Fitting an antibody Fv to a bacterial GIY-YIG domain-containing protein

A surface rich in arginine poses an awkward chemical problem, because a binder must pay for stripping water from charged groups while also fitting the nonpolar atoms between them. This site on a bacterial GIY-YIG domain-containing protein is such a surface, with basic, acidic and aliphatic side chains spread over helices, strands and loops. Every structure and binding outcome described here is computed rather than measured.

Target sequence: MKKGRKREWAVYILRCGDGSLYTGIAKDVAARVERHRRGKGAAYTRTHLPVRLVYQEPRRTRSSALIREAQIKRMSRSSKKKMICGRYAGIDKIQN

Starting Fv: VH: QITLKESGPTLVKPTQTLTLTCTVSGFSLTKRSIHWIRQPPGKALEWLGVIYLDGDTDYNAAFMSRLTITKDNSKNQVVLTMNNMDPVDTATYYCARESLVYYGFDYWGQGTLVTVSS VL: DIQMTQSPSSLSASVGDRVTITCKASQDIREFLAWYQQKPGKAPKLLIYDAKRLQTGVPDRFSGSGYGTDFTFTISSLQPEDIATYFCQQGKKLPRTFGQGTKLEIK

Predicted complex (target, then binder):
């Protein structure tokens, strides 16, 4: 029996081959990242391989994920890097 | 608990076809790719190929003419088929999962030794 | 394919010694290098990723360094349980390729 609200979405960040940061959303971050790593995720990441997952933040809804994605895309690179460093320890959980 | 386990015959005659099964637990094959890697006795590991979450594959060119990787998502099974086996194909065969955070294999099966001899 | 050349092929050292193993890639692989430990009859165990980062649960006597084509793996003070074969692996391109290994023994 399910209790409480389910967090079915996430915002994630990839570090690309040139060091640039790519932000996206997904219901299944692990599956989405695997598509990126094979070059079938997005036009940007396809041309900036290899990529790796550096950040994930769960969200309850697609709308909440989209809003957060937009917020992150507006952040400066240094703010993004600080945020990523603060969450790096949690990435091992994503690989499961 | 994430696990991978290889199963199949341990002895194969030259020219026969090898079929190995990797059974996974603790994650879904609809979400993660599985790699096959082998190690001849006393030699370096050799990457054979990968089956992706959508069922597409990439193979090492050295083996691609006789290698097929398939899967059944509902059974949590990935199947390696290698045709025309030769004594030089004697090796321990592993299935493994690559990390999403770095480029390395963080989970391996225990491996199965396959001997090819007359 | 990217070839990985590892040296030495074998090494004998005493408990407490500093051990160094090198790995050279035939092409620039940046930091995309992993180091594995393999004990007889077992699958490889990942120790180091991205050339220098320790995998969770790996003792800090293990370390790695390098970038581009030349990489070094070090055990700062050899312990009896470190008897194994050690491999490097490049992860930049498919096929993933491995060094031939260094067999480490205790004197």
């Amino acid at each position: 029996m399910k209790k409480g609200r389910k967090r079915e979405w996430a915002v994630y960040i990839l570090r690309c081959g040139d060091g640039s940061l790519y932000t996206g959303i997904a219901k299944d971050v692990a599956a989405r990242v695997e598509r990126h790593r094979r070059g079938k995720g997005a036009a940007y990441t396809r041309t900036h391989l290899p990529v790796r997952l550096v950040y994930q933040e769960p969200r309850r809804t697609r709308s909440s994920a989209l809003i957060r994605e937009a917020q992150i895309k507006r952040m400066s690179r240094s703010s993004k890097k600080k945020m990523i460093c603060g969450r790096y320890a949690g990435i091992d959980k994503i690989q499961n | 608990q994430i696990t991978l386990k290889e199963s199949g015959p341990t002895l194969v005659k030259p020219t026969q076809t090898l079929t190995l099964t990797c059974t996974v637990s603790g994650f879904s094959l609809t979400k993660r790719s599985i790699h096959w890697i082998r190690q001849p006795p006393g030699k370096a590991l050799e990457w054979l190929g990968v089956i992706y979450l959508d069922g597409d594959t990439d193979y090492n060119a050295a083996f691609m003419s006789r290698l097929t990787i398939t899967k059944d998502n509902s059974k949590n099974q990935v199947v390696l088929t290698m045709n025309n086996m030769d004594p030089v194909d004697t090796a321990t065969y592993y299935c493994a999962r690559e990390s999403l955070v770095y480029y390395g294999f963080d989970y391996w099966g225990q491996g199965t030794l396959v001997t090819v001899s007359s | 394919d990217i070839q990985m050349t590892q040296s030495p092929s074998s090494l004998s050292a005493s408990v407490g010694d500093r051990v160094t193993i090198t790995c050279k890639a035939s092409q620039d692989i940046r930091e995309f290098l992993a180091w594995y430990q393999q004990k007889p009859g077992k699958a490889p165990k990942l120790l180091i990723y991205d050339a220098k980062r320790l995998q969770t649960g790996v003792p800090d006597r293990f370390s790695g360094s390098g970038y581009g084509t030349d990489f070094t793996f070090t055990i700062s003070s050899l312990q009896p349980e470190d008897i194994a074969t050690y491999f490097c692996q490049q992860g930049k391109k498919l096929p993933r390729t491995f060094g031939q290994g260094t067999k480490l023994e205790i004197k």

Numbering runs sequentially along each chain rather than by an antibody scheme. Each round applies script-chosen swaps to the template, the best design so far.

Round 1 tries heavy-chain Ser99→Arg + Tyr103→Asp, both in CDR-H3. Ser99 hydrogen-bonds to target Gln95 and, through its backbone, to target Arg37. Tyr103 lies against target Arg37, Pro50 and Val51 and bonds to the Val51 backbone. Weaker binding is computed for the pair, and the template stays. The variant cannot be placed reliably, so its contacts cannot tell us which swap is responsible.

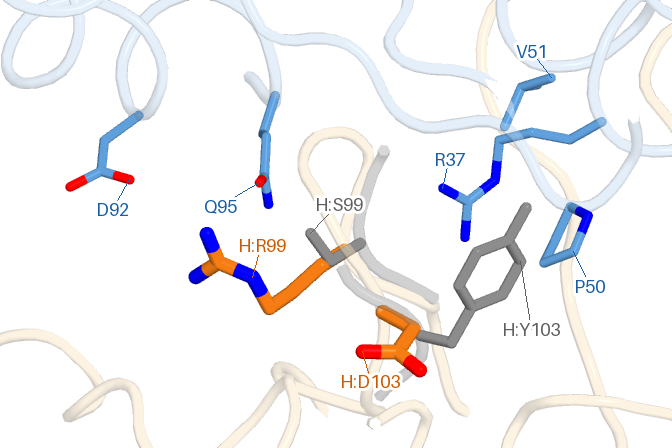
Heavy-chain Ser99→Arg + Tyr103→Asp laid onto the template's pose, with old side chains gray, new ones orange, and target Arg37, Pro50, Val51, Asp92 and Gln95 blue. The close-ups each come from a single predicted structure, whose polar contacts are dashed; the discussion ignores those that don't recur across predictions.

Round 2 combines heavy-chain Glu98→Thr + light-chain Phe32→Ile. The glutamate forms a salt bridge with target Arg37, and the phenylalanine rests on target Pro50 and Arg52. With these swaps, predicted affinity falls, and neither is kept. No dependable pose emerges, though losing either a countercharge or a flat ring beside an arginine could be costly.

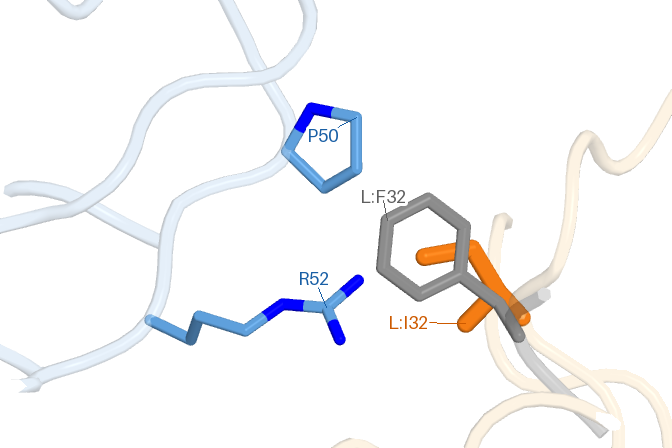
Light-chain Phe32→Ile beside target Pro50 and Arg52.

Round 3 makes heavy-chain Ser33→Lys + Arg97→Leu. Ser33 hydrogen-bonds to target Glu34, and Arg97 to the backbone of target Gln95. The change is predicted to reduce affinity and is dropped. Lysine near a glutamate looks attractive on paper, but the modelled geometry is too uncertain to explain the result.

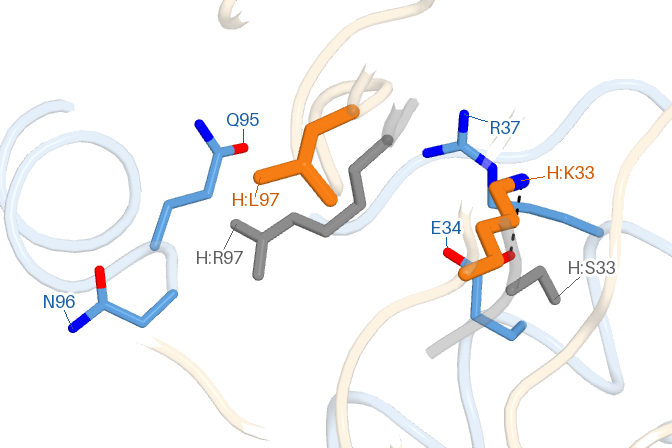
Heavy-chain Ser33→Lys + Arg97→Leu with target Glu34, Arg37, Gln95 and Asn96.

Round 4 tries heavy-chain Leu53→Ile in CDR-H2, where the leucine touches target Ala31. Tighter binding is computed, and this becomes the template. Isoleucine covers target Ala30, Ala31 and Glu34, and its backbone bonds to Glu34, which heavy-chain Tyr52 now also touches. Branching nearer the backbone probably fits this helix face better, enough to outweigh losses in CDR-H1 that include the salt bridge from heavy-chain Arg32 to target Glu34.

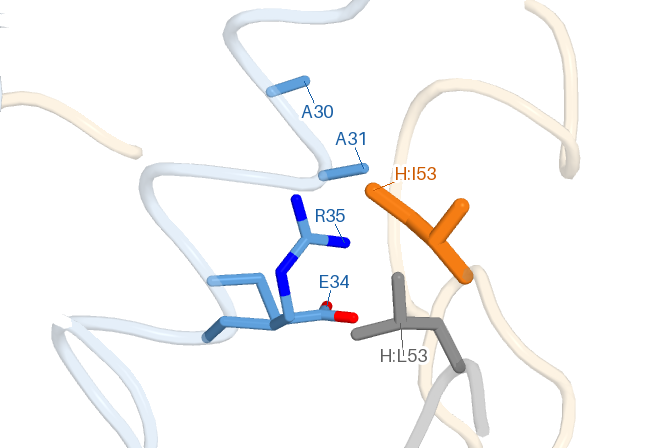
Heavy-chain Leu53→Ile with target Ala30, Ala31, Glu34 and Arg35.

Round 5 makes heavy-chain Tyr103→Val, replacing the ring that lies on target Arg37, Pro50 and Val51. Through this swap alone, predicted affinity falls sharply, so tyrosine stays. The pose is unresolved, but valine presumably cannot span that patch, and it has no hydroxyl to offer the target backbone.

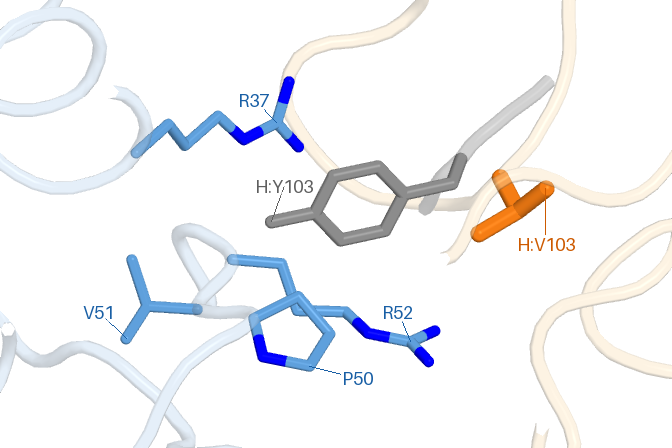
Heavy-chain Tyr103→Val with target Arg37, Pro50, Val51 and Arg52.

Round 6 pairs heavy-chain Tyr103→Asn + light-chain Tyr49→Phe. The former tyrosine covers the patch just described, while the latter, in the framework, has no consistent target contact. The combination is modelled as affinity-reducing and is set aside. Asparagine hydrogen-bonds to target Arg37 but gives up the packing, and phenylalanine meets target Tyr88. Losing the ring at heavy-chain 103 is the likelier cause, given round 5.

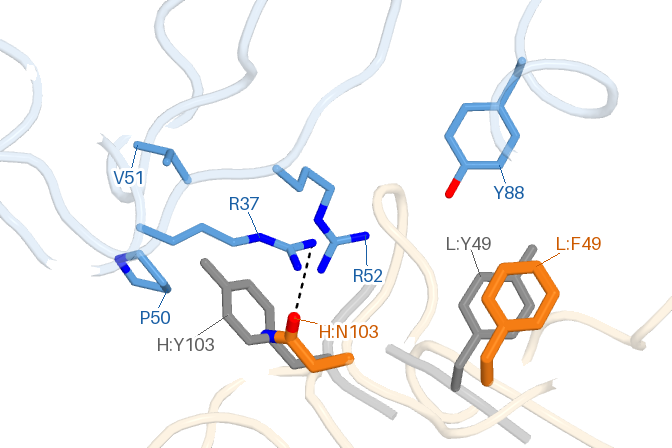
Heavy-chain Tyr103→Asn + light-chain Tyr49→Phe with target Arg37, Pro50, Val51 and Tyr88.

Round 7 tries heavy-chain Val101→Ser, where valine leans on target Ile91. Computed binding is about the same, and the template keeps valine. Serine bonds to the backbone of target Leu53, so a polar contact may roughly repay the lost nonpolar one.

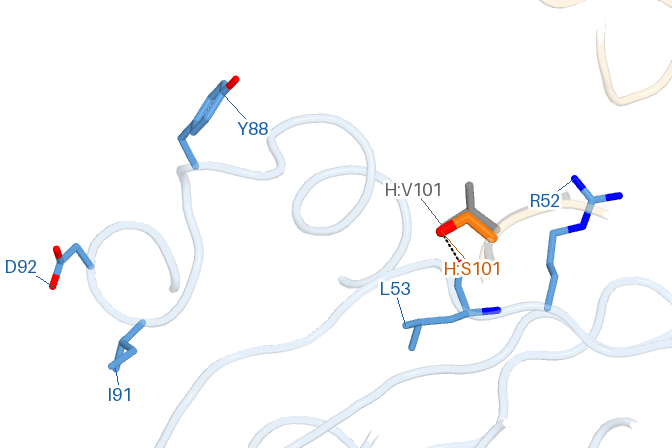
Heavy-chain Val101→Ser with target Arg52, Leu53, Tyr88 and Ile91.

Round 8 makes heavy-chain Ser99→Arg + Tyr102→Phe. The serine backbone bonds to target Arg37, which the tyrosine only grazes. Predicted affinity rises with these swaps, and both enter the template. Phe102 settles against target Arg52 and Tyr88, while Arg99 merely brushes target Arg37, Asp92 and Gln95. Neighbouring contacts shift too, suggesting that the loop reseats, but this round cannot divide the credit between the swaps.

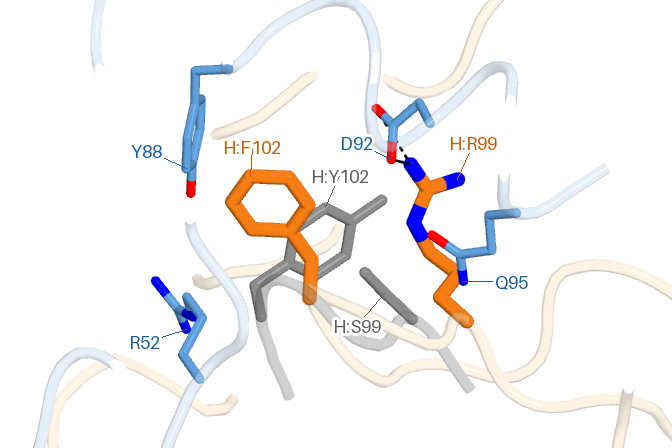
Heavy-chain Ser99→Arg + Tyr102→Phe with target Arg52, Tyr88, Asp92 and Gln95.

Round 9 combines heavy-chain Tyr107→Phe + light-chain Glu31→Tyr. Tyr107 scarcely reaches target Asn96, whereas Glu31 forms a salt bridge with target Arg52. This is predicted to be a strongly affinity-reducing change and is discarded. There is no trustworthy pose to inspect. I suspect the lost charge pair, although neither swap is tested alone.

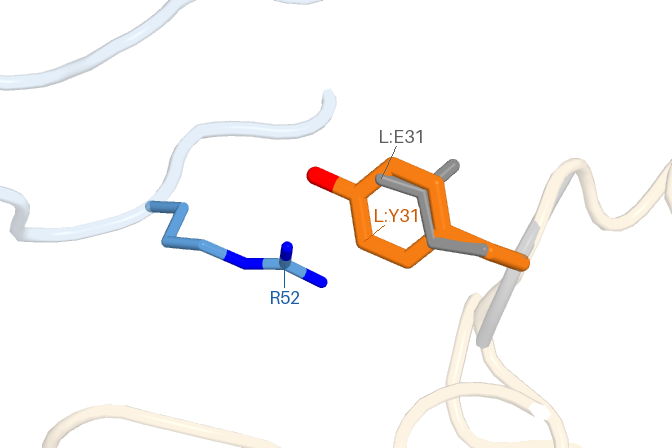
Light-chain Glu31→Tyr laid onto the template's pose beside target Arg52.

Round 10 tries heavy-chain Arg32→Tyr in CDR-H1. The arginine lies against target Gln95 and bonds to its backbone. The computation gives tighter binding, and the swap is carried forward. Tyrosine keeps the packing and bonds to the backbone of target Asn96 instead. The backbones of heavy-chain Lys31 and Arg99 gain bonds to target Gln95 and Arg37, respectively, while heavy-chain Val101 and Phe102 leave target Arg52. With the arginine's salt bridge already gone, a neutral ring plausibly suits the target's tail better.

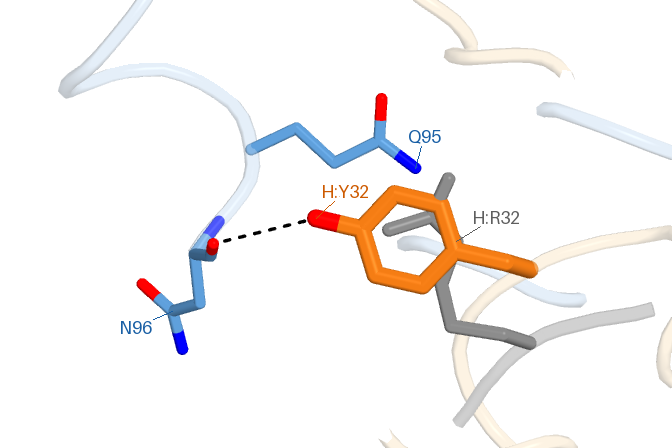
Heavy-chain Arg32→Tyr with target Gln95 and Asn96.

Round 11 makes heavy-chain Glu98→Ser, at the salt bridge to target Arg37. Modelled affinity falls, and glutamate is retained. Serine finds no lasting partner on the target, and hydrogen bonds gained elsewhere apparently do not compensate. Together with round 2, this suggests that target Arg37 needs a countercharge here.

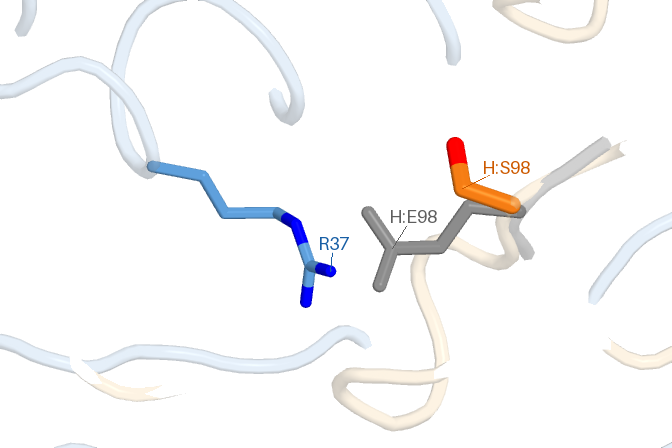
Heavy-chain Glu98→Ser beside target Arg37.

Round 12 pairs heavy-chain Asp56→Tyr + Leu100→Gln. Asp56 forms salt bridges with target Arg38 and Lys40. Leu100 nestles among target Ala30, Val33, Glu34, Arg37, Leu53 and Gln95, anchored by backbone hydrogen bonds. The variant is expected to reduce affinity greatly and is not adopted. Tyrosine still touches target Arg38 but forms no salt bridges, while glutamine keeps the backbone bonds but no longer packs against target Glu34, Arg37 or Leu53. The lost charge, an amide in a largely nonpolar pocket, or both could be responsible.

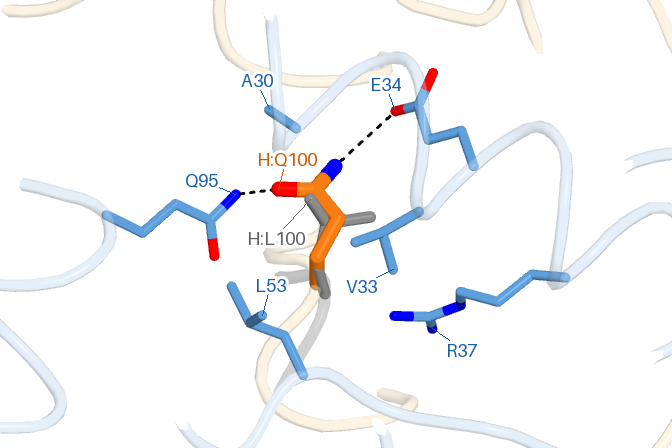
Heavy-chain Leu100→Gln among target Ala30, Val33, Glu34, Arg37, Leu53 and Gln95.

Round 13 tries heavy-chain Arg99→His. In the current template, this arginine forms a salt bridge with target Asp92, lies along target Ile91 and Gln95, and bonds to their backbones. Far weaker binding is computed, so arginine stays. Histidine retains only the bond from its own backbone to target Arg37, probably because it is too short and mostly uncharged.

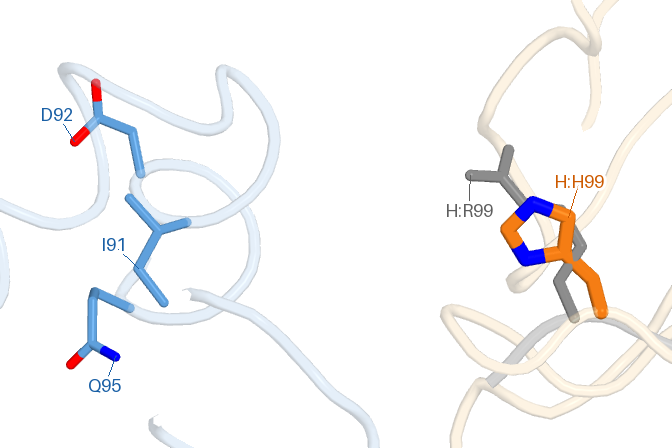
Heavy-chain Arg99→His with target Ile91, Asp92 and Gln95.

Round 14 makes heavy-chain Leu100→Phe, in the pocket lined by target Ala30, Val33 and Leu53. With this swap, predicted affinity drops steeply, and the template is unchanged. No convincing pose is found. Since phenylalanine is also hydrophobic, its bulk or rigid shape is the likely difficulty.

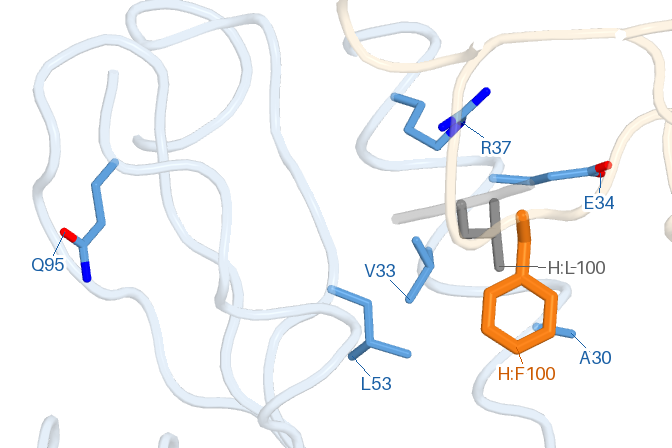
Heavy-chain Leu100→Phe among target Ala30, Val33, Glu34, Arg37, Leu53 and Gln95.

Round 15 tries heavy-chain Arg99→Glu, reversing the charge that faces target Asp92. The change is predicted to reduce affinity severely and is rejected. Like histidine, glutamate keeps only its backbone bond to target Arg37, and heavy-chain Lys31 and Tyr32 again lose contacts with target Gln95. Repulsion may contribute, but both variants point to a need for arginine's reach and positive charge.

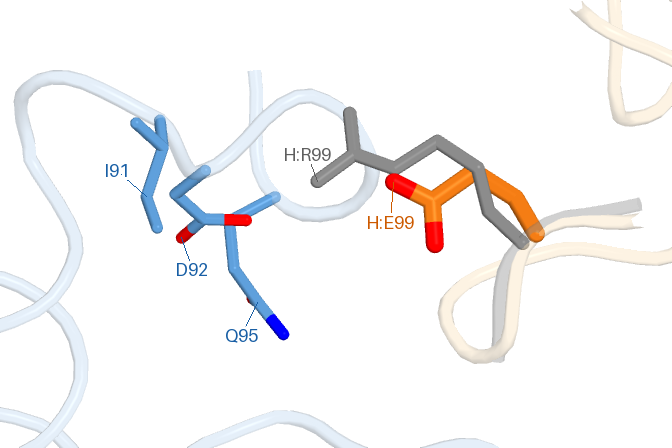
Heavy-chain Arg99→Glu with target Ile91, Asp92 and Gln95.

The best design is the template from round 10, carrying heavy-chain Arg32→Tyr + Leu53→Ile + Ser99→Arg + Tyr102→Phe. Its predicted binding is far better than that of the starting Fv, with moderate confidence in the modelled interface.

Final Fv: VH: QITLKESGPTLVKPTQTLTLTCTVSGFSLTKYSIHWIRQPPGKALEWLGVIYIDGDTDYNAAFMSRLTITKDNSKNQVVLTMNNMDPVDTATYYCARERLVFYGFDYWGQGTLVTVSS VL: DIQMTQSPSSLSASVGDRVTITCKASQDIREFLAWYQQKPGKAPKLLIYDAKRLQTGVPDRFSGSGYGTDFTFTISSLQPEDIATYFCQQGKKLPRTFGQGTKLEIK

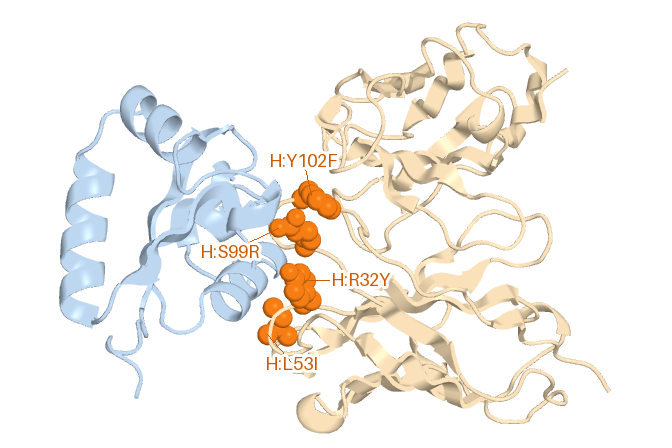
The whole final complex, with the target pale blue, the binder pale orange and the side chains that differ from the start as orange spheres.

The predictions favor an interface centred on CDR-H3. They want leucine at heavy-chain 100 for the pocket by target Val33 and Leu53, tyrosine at heavy-chain 103 across target Arg37, Pro50 and Val51, and arginine at heavy-chain 99 reaching target Asp92. Heavy-chain Phe102 ends up against target Ile91, though its contribution is never isolated, and heavy-chain 101 accepts valine or serine. On the flanks, they favor branched heavy-chain Ile53 on the target helix and aromatic heavy-chain Tyr32 at the target's tail.

They also favor keeping acids opposite the target's basic residues: heavy-chain Glu98 for target Arg37, heavy-chain Asp54 and Asp56 for target Arg35, Arg38 and Lys40, and light-chain Glu31 and Asp50 for target Arg52. Of these acids, only Glu98 is tested alone. The changes to avoid, by these predictions, are removing those countercharges, shrinking the ring at heavy-chain 103, shortening or reversing the charged side chain at heavy-chain 99, and putting an aromatic or, less certainly, a polar residue at heavy-chain 100.